Target, a HIRAN domain-containing protein from Bacteroidota: MVNQHYATFYIAGFTYWDGLDVFDELRVGMELRLEAEPLNGYDPNAVKILFHDTLLGYVPREANENLAKFLQLGHTELFSAKISRINPEAHPEKQICVTVKINKKERE

Starting binder, a nanobody (VHH): EVQLVESGGGLVQPGRSLTLSCAASGFTVSSYIMGWYRQAPGKQRELVAAIFDDRIRLADSVKGRFTISRDNAKNSIYLQMNSLRPEDTALYYCAAFEPMSYDSYWGQGTQVTVSS

Co-folded model of the target and the binder:
Amino acid sequence: MVNQHYATFYIAGFTYWDGLDVFDELRVGMELRLEAEPLNGYDPNAVKILFHDTLLGYVPREANENLAKFLQLGHTELFSAKISRINPEAHPEKQICVTVKINKKERE
Amino acid sequence: EVQLVESGGGLVQPGRSLTLSCAASGFTVSSYIMGWYRQAPGKQRELVAAIFDDRIRLADSVKGRFTISRDNAKNSIYLQMNSLRPEDTALYYCAAFEPMSYDSYWGQGTQVTVSS
């Protein structure tokens, strides 16, 4: 009856991509958009993590394979991604934690 | 084995320039996100500059003064630091991040001190 946990991870590449441009706007509980990037030259399973239109970074490789498969097939409503922790004093690549859940299907 | 060796730090007067170098081994710098981070006493480690593929990112505090570059033939990256200020004083680290996994590798750092 409830959404199921899929993964909890730090946003990969947060300080390299555009996450620092919007860091002060990010809050725990905010929903983020996931977008598959199948033409990524480094990983066909790449999944972008966006705040509005700003690229914060990527879902790390150890969590991206199944997520990418479903997103690439158009199942974009299957997942919800929310900021679950923000620690500006942490290591540069461990500052934004995201929890992804599998949404309960509404249909019957 | 991945290794990153920084060099080029030192004591300089405000307004002068320094070039930092980072020689990499165990991987190809063009295949990794390469960057310079710095940590001043009592502060958190922060991004200074990074390069990956055709994209460069510079911290706002160093735009117009610092330039990052990559030399694939020497498997090295560089940080050209111009118009140095006392607030640029820090330990400067070379870092490499594996794309997508973001497993990180760090050098031991090279000290830059800007003072009269």
């Amino acid at each position: 009856m409830v959404n199921q946990h899929y993964a909890t991870f730090y946003i990969a590449g947060f300080t390299y991509w555009d996450g620092l441009d919007v860091f002060d706007e990010l809050r725990v509980g905010m929903e983020l958009r996931l977008e598959a990037e199948p033409l990524n030259g480094y990983d066909p399973n790449a999944v972008k993590i966006l705040f509005h239109d700003t690229l914060l970074g990527y879902v790390p490789r150890e969590a991206n394979e199944n997520l990418a498969k479903f997103l690439q097939l158009g199942h974009t409503e299957l997942f919800s991604a929310k900021i679950s922790r923000i620690n500006p004093e942490a290591h540069p690549e461990k500052q934004i934690c995201v929890t992804v859940k599998i949404n309960k299907k509404e249909r019957e | 084995e991945v290794q990153l060796v920084e060099s080029g730090g030192g004591l300089v007067q405000p307004g002068r320039s320094l070039t930092l170098s980072c020689a990499a081994s165990g991987f190809t710098v063009s295949s990794y996100i390469m960057g310079w981070y710095r940590q001043a006493p009592g502060k958190q480690r922060e991004l200074v500059a990074a390069i990956f593929d055709d994209r460069i990112r510079l911290a706002d505090s160093v735009k117009g003064r610092f330039t990052i570059s990559r030399d694939n033939a020497k498997n090295s990256i560089y940080l050209q630091m111009n118009s140095l200020r006392p607030e640029d004083t820090a330990l400067y680290y070379c870092a490499a991040f594996e794309p997508m996994s973001y497993d990180s590798y760090w050098g031991q750092g090279t000290q830059v001190t800007v003072s009269s």

The site included a helical stretch of the target around Thr15, Tyr16, Asp18 and Asp21, which faced the binder's CDR2 and nearby residues. CDR3 reached target Tyr42, Asp43, Tyr58 and Arg61, while the framework lay against the target loop from Glu89 to Glu93. Numbering is sequential along each chain and follows no antibody scheme. All structures and outcomes here were predicted by a structural model, and none was verified by experiment.

The first variant, Phe52Asn in CDR2, ranked lower than the starting design. The phenylalanine had rested against target Tyr16 and Tyr42, whereas asparagine hydrogen-bonded to Tyr16 but did not reach Tyr42. Backbone hydrogen bonds from binder Arg55 and Met100 were also lost. The ring probably spanned a surface too wide for a small amide.

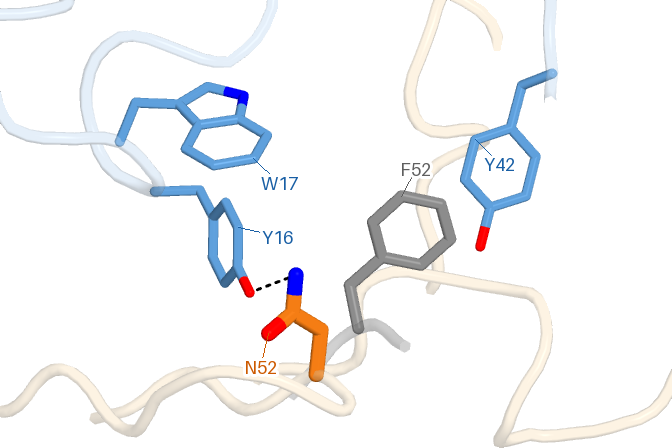
Phe52Asn, with the old side chain in gray, the new one in orange, and target Tyr16, Trp17 and Tyr42 in blue. In every panel, a dashed line is a polar contact in that particular model; a bond that most other predictions lack is treated as absent in the text.

Ser30Thr in CDR1 with Arg55Ser in CDR2 underperformed in silico. Ser30 had only grazed target Tyr42, but Arg55 had hydrogen-bonded to Tyr16, lain against Trp17 and formed a salt bridge with Asp18. The variant could not be placed reliably on the target. Losing the arginine seemed the likelier cause, although the substitutions were not separated.

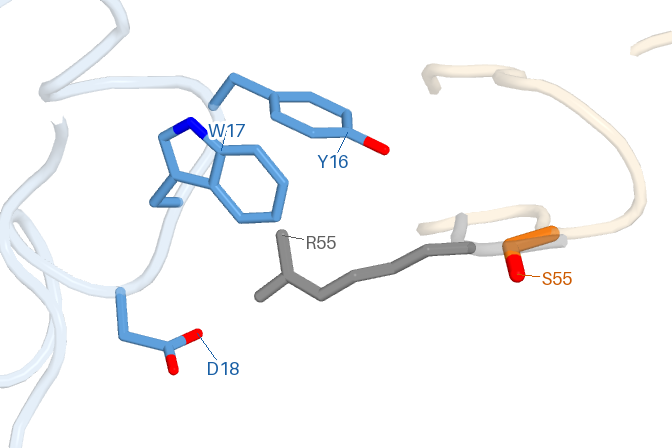
Arg55Ser beside target Tyr16, Trp17 and Asp18.

Pairing Ala50Val in CDR2 with Tyr102Lys in CDR3 was predicted to be deleterious. Ala50 had sat against target Tyr16, and Tyr102 against Ala12. No dependable complex emerged, so crowding by valine could not be distinguished from the cost of exchanging an aromatic ring for a charge.

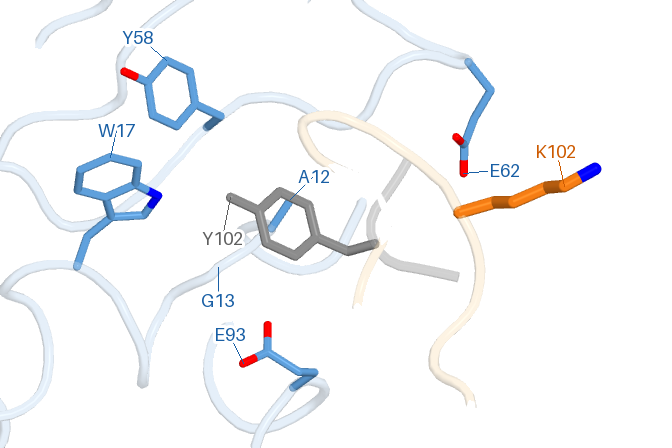
Tyr102Lys laid onto the earlier pose, among target residues including Ala12, Trp17 and Tyr58.

Arg57Tyr in CDR2 ranked far lower. The arginine had formed salt bridges with target Asp18 and Asp21 and hydrogen bonds to the backbone of Thr15 and Trp17. With tyrosine, the binder's placement became uncertain, plausibly because a neutral ring could not pair with the acidic patch.

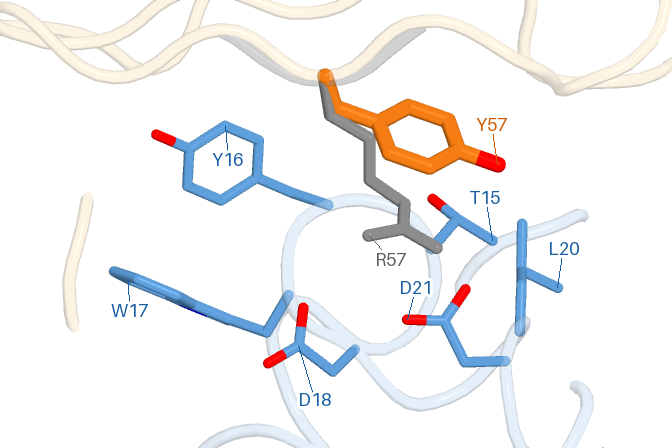
Arg57Tyr superimposed on the earlier pose, near target Thr15, Trp17, Asp18 and Asp21.

Ile51Val in CDR2 with Met100Leu in CDR3 was predicted to be roughly neutral, and the starting sequence remained the working design. Either residue at 51 only brushed target Tyr16. Leucine kept methionine's packing against target Asp43, Ala46 and Tyr58 and its backbone hydrogen bond with Arg61, though it no longer packed against that arginine. Both exchanges conserved hydrophobic character.

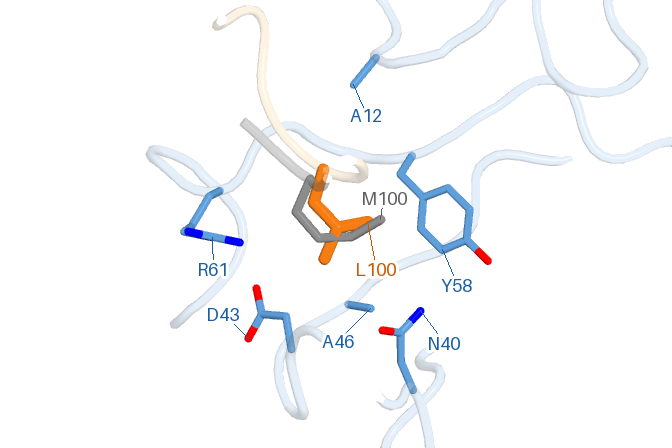
Met100Leu among target residues including Asp43, Ala46, Tyr58 and Arg61.

On its own, Arg55Thr ranked lower. Threonine made no lasting contact with the target, giving up the arginine's interactions with Tyr16, Trp17 and Asp18. Binder Arg57 also traded a hydrogen bond to the Thr15 backbone for one to Tyr16. A short, neutral side chain apparently lacked the reach and charge for this position.

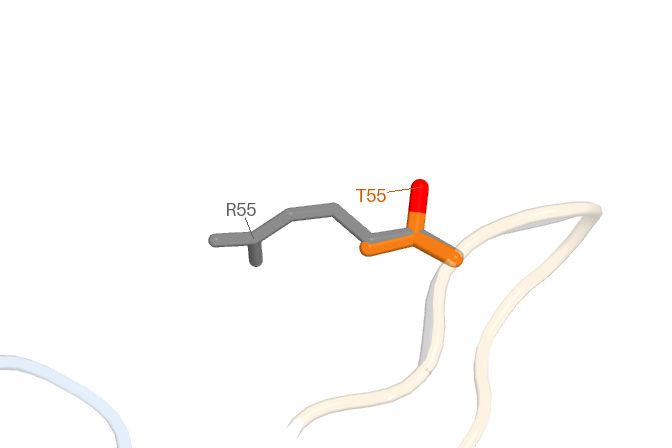
Arg55Thr with the old binder laid onto the new pose, and no target residue close enough to draw.

Met100Ser outperformed the starting sequence in silico and became the working design. Serine left methionine's contacts with target Asp43, Ala46 and Tyr58, settled against Tyr42 and retained a backbone hydrogen bond to Arg61. The binder shifted: its Ile33 gained contact with target Trp17, Tyr37 with Tyr16, and Leu47 with Leu20. Meanwhile Phe52 let go of Tyr16, and Arg55 lost a backbone hydrogen bond to it. Removing bulk from CDR3 may have allowed a better overall fit against the helical stretch.

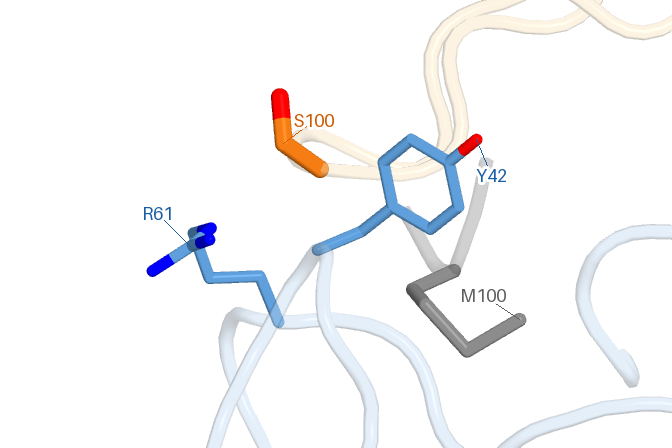
Met100Ser near target Tyr42 and Arg61, with the old binder laid onto the new pose.

Ala96Ser, at the base of CDR3, ranked below this new working design. Alanine had lightly touched target Tyr16, and serine held no stable contact. Binder Leu47 also lost target Leu20, and Phe52 lost Trp17. The added hydroxyl may have disturbed the binder's seating indirectly.

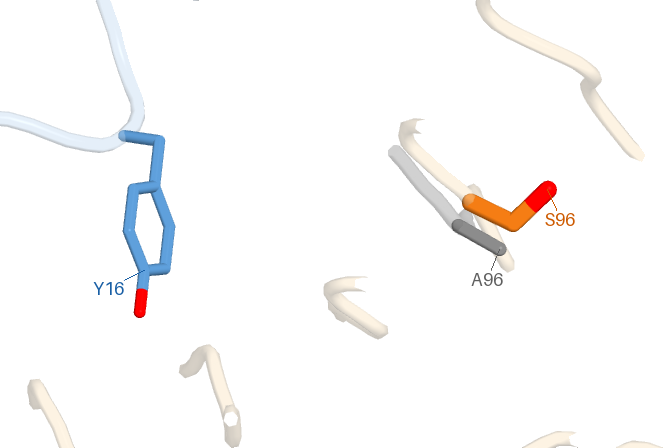
Ala96Ser next to target Tyr16.

Arg57Ala was predicted to be strongly deleterious. In the shifted pose the arginine still bridged target Asp18 and Asp21, and without it the model found no convincing arrangement. Since both a large ring and a methyl group had fared badly here, the missing positive charge was the likely common cause.

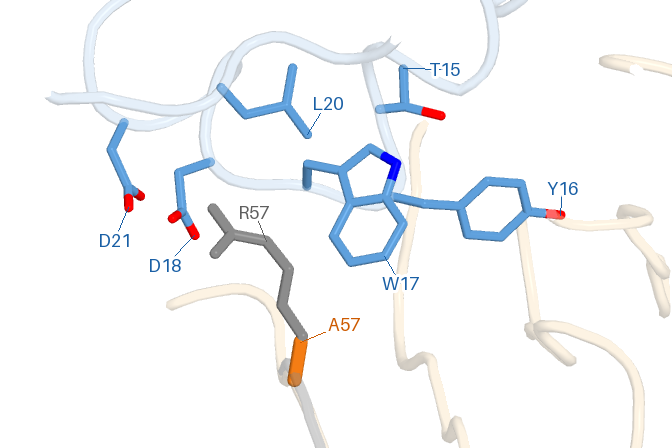
Arg57Ala laid onto the earlier pose, facing target residues including Trp17, Asp18 and Asp21.

Ser100Glu underperformed by a wide margin in silico. Glutamate stayed against target Tyr42 and replaced the backbone hydrogen bond to Arg61 with a salt bridge. Some contacts appeared elsewhere, including binder Phe97 with target Glu93, but Ile33 and Phe52 lost Trp17, and Tyr37 lost Tyr16. The charge pair seemingly could not repay the disrupted aromatic packing.

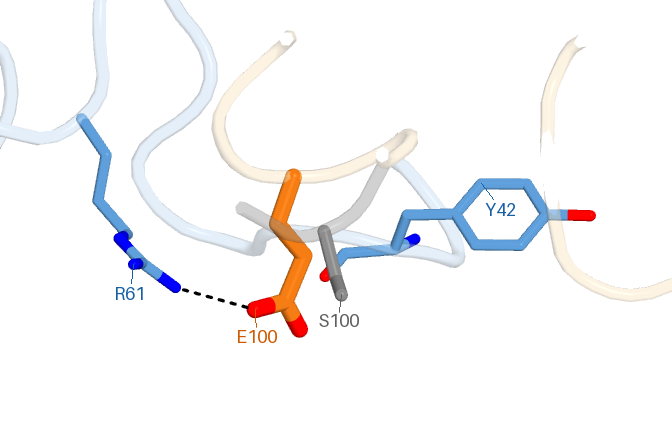
Ser100Glu with target Tyr42 and Arg61.

Asp54Glu in CDR2 with Ser101Thr in CDR3 ranked higher, and both were carried forward. Position 54 had no persistent target contact before or after, and position 101 only skimmed Arg61 in either form. The contacts did not explain the gain, and neither substitution could be credited alone.

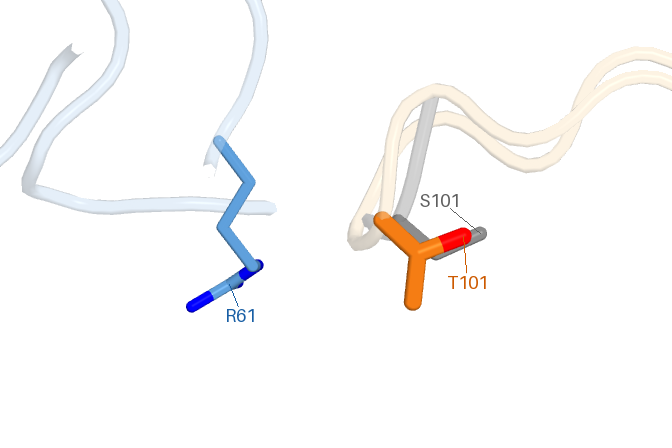
Ser101Thr beside target Arg61.

Ser100Ala ranked about level with the working design, which kept its serine. Alanine lost the contact with target Tyr42 but preserved the backbone hydrogen bond to Arg61. This suggested that small size and the main chain mattered more than the hydroxyl.

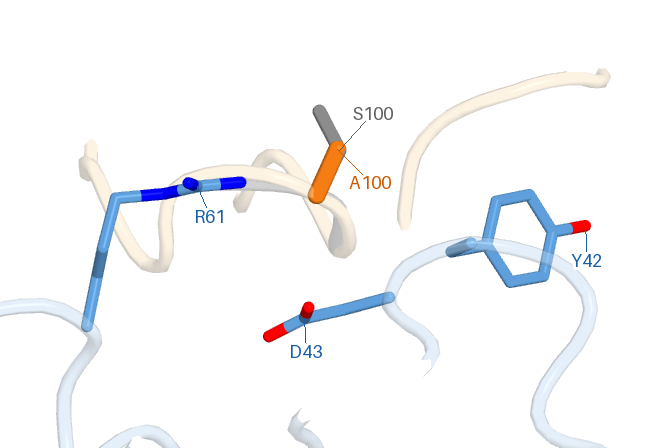
Ser100Ala near target Tyr42, Asp43 and Arg61.

With Arg55Leu, the design ranked far lower. In the working design's model the arginine had only a glancing contact with target Trp17, too little to explain why the variant lacked a reliable pose. Its earlier salt bridge with Asp18 hinted at a role for charge, which serine, threonine and leucine all lack.

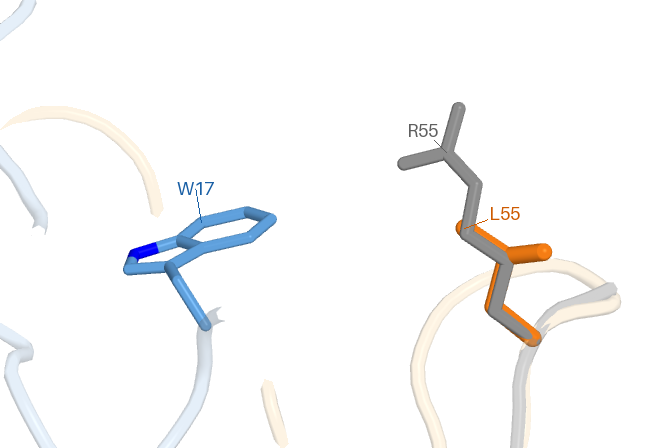
Arg55Leu superimposed on the earlier pose, beside target Trp17.

The prediction for Ser100Gln was strongly deleterious. Glutamine hydrogen-bonded to the backbone of target Tyr42, but the bond to Arg61 disappeared. Binder Tyr102 gained contacts with target Gly13 and Trp17, while Ile33, Tyr37 and Leu47 lost the packing they had acquired with Met100Ser. As with glutamate, a longer polar side chain appeared to unsettle that arrangement.

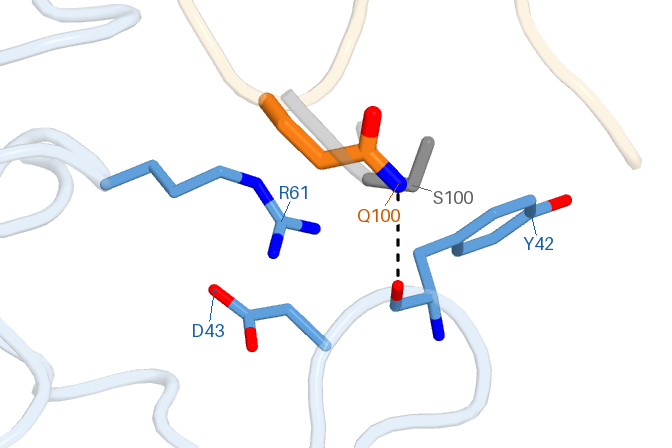
Ser100Gln with target Tyr42, Asp43 and Arg61.

Ser100Asp ranked far below the working design. Serine had contacted target Tyr42 and Arg61, but the aspartate variant gave no trustworthy complex to compare. A carboxylate near target Asp43 might be repelled, although the glutamine result suggested that charge was not the only difficulty at this position.

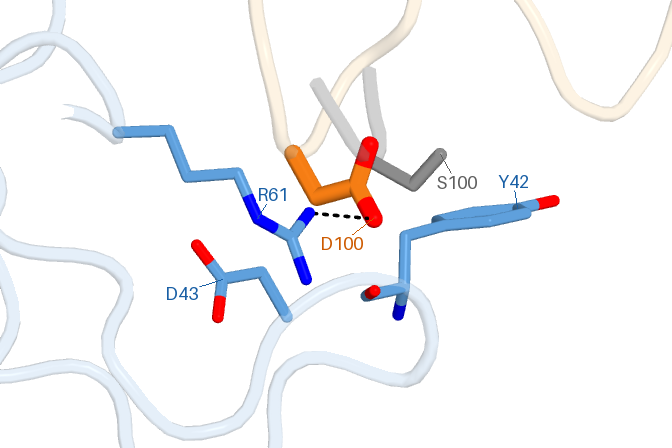
Ser100Asp alongside target Tyr42, Asp43 and Arg61.

Ser31Thr with Ile33Ala, both in CDR1, was predicted to be beneficial, and the pair was kept. Position 31 remained in marginal contact with target Tyr42. Alanine at 33 still met Tyr16 but no longer reached Trp17. Less bulk beside these rings may have eased the fit, but the contacts offered no clear explanation, and the substitutions were not tested separately.

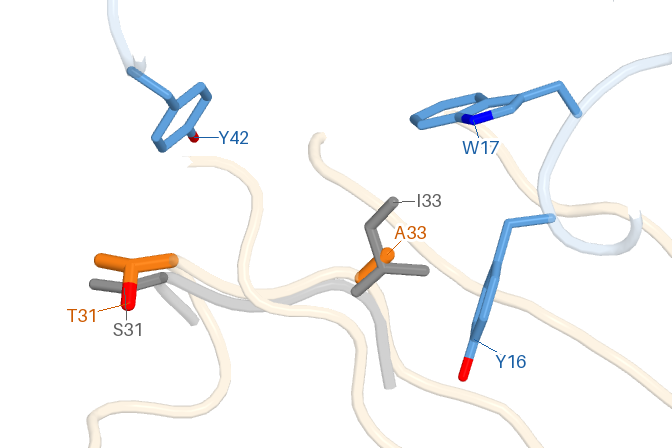
Ile33Ala and Ser31Thr near target Tyr16, Trp17 and Tyr42.

This variant was the best overall and ranked far higher than the start, with a confidently predicted interface. It carried Ser31Thr, Ile33Ala, Asp54Glu, Met100Ser and Ser101Thr.

Final binder: EVQLVESGGGLVQPGRSLTLSCAASGFTVSTYAMGWYRQAPGKQRELVAAIFDERIRLADSVKGRFTISRDNAKNSIYLQMNSLRPEDTALYYCAAFEPSTYDSYWGQGTQVTVSS

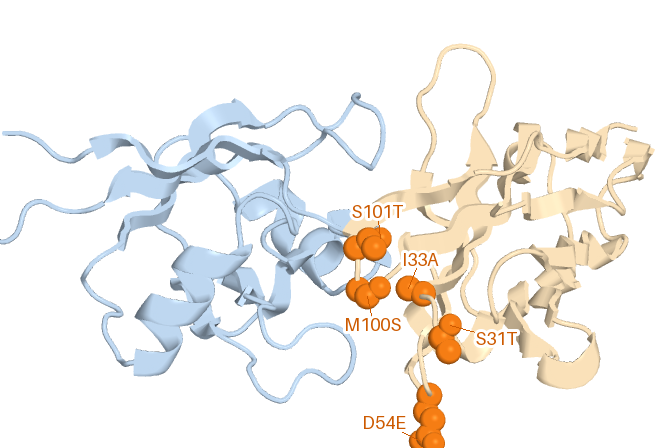
The final complex, with the target in pale blue, the binder in pale orange, and side chains that differ from the start as orange spheres.

Against this target, the predictions favored arginines at binder positions 55 and 57. In the final model both paired with target Asp18 and hydrogen-bonded to the neighboring backbone, and Arg57 also reached Asp21. Aromatic residues supplied much of the packing: binder Phe52 against target Trp17 and Tyr42, and Tyr102 against Ala12, Tyr58, Pro60 and Arg61, with hydrogen bonds to Asp43 and Asn64. Binder Phe97 and framework Tyr37 met target Tyr16, Leu47 met Leu20, and Gln44, Arg45 and Trp106 lined the loop from Glu89 to Glu93, although none of these was varied.

The predictions also favored small side chains among the large ones: serine or alanine at 100, alanine at 96 and, on the weaker evidence of paired substitutions, alanine at 33 and 50. They argued against removing either arginine, trading Phe52 for a small polar residue, or placing glutamate, aspartate or glutamine at 100, even with target Arg61 close enough to offer a salt bridge.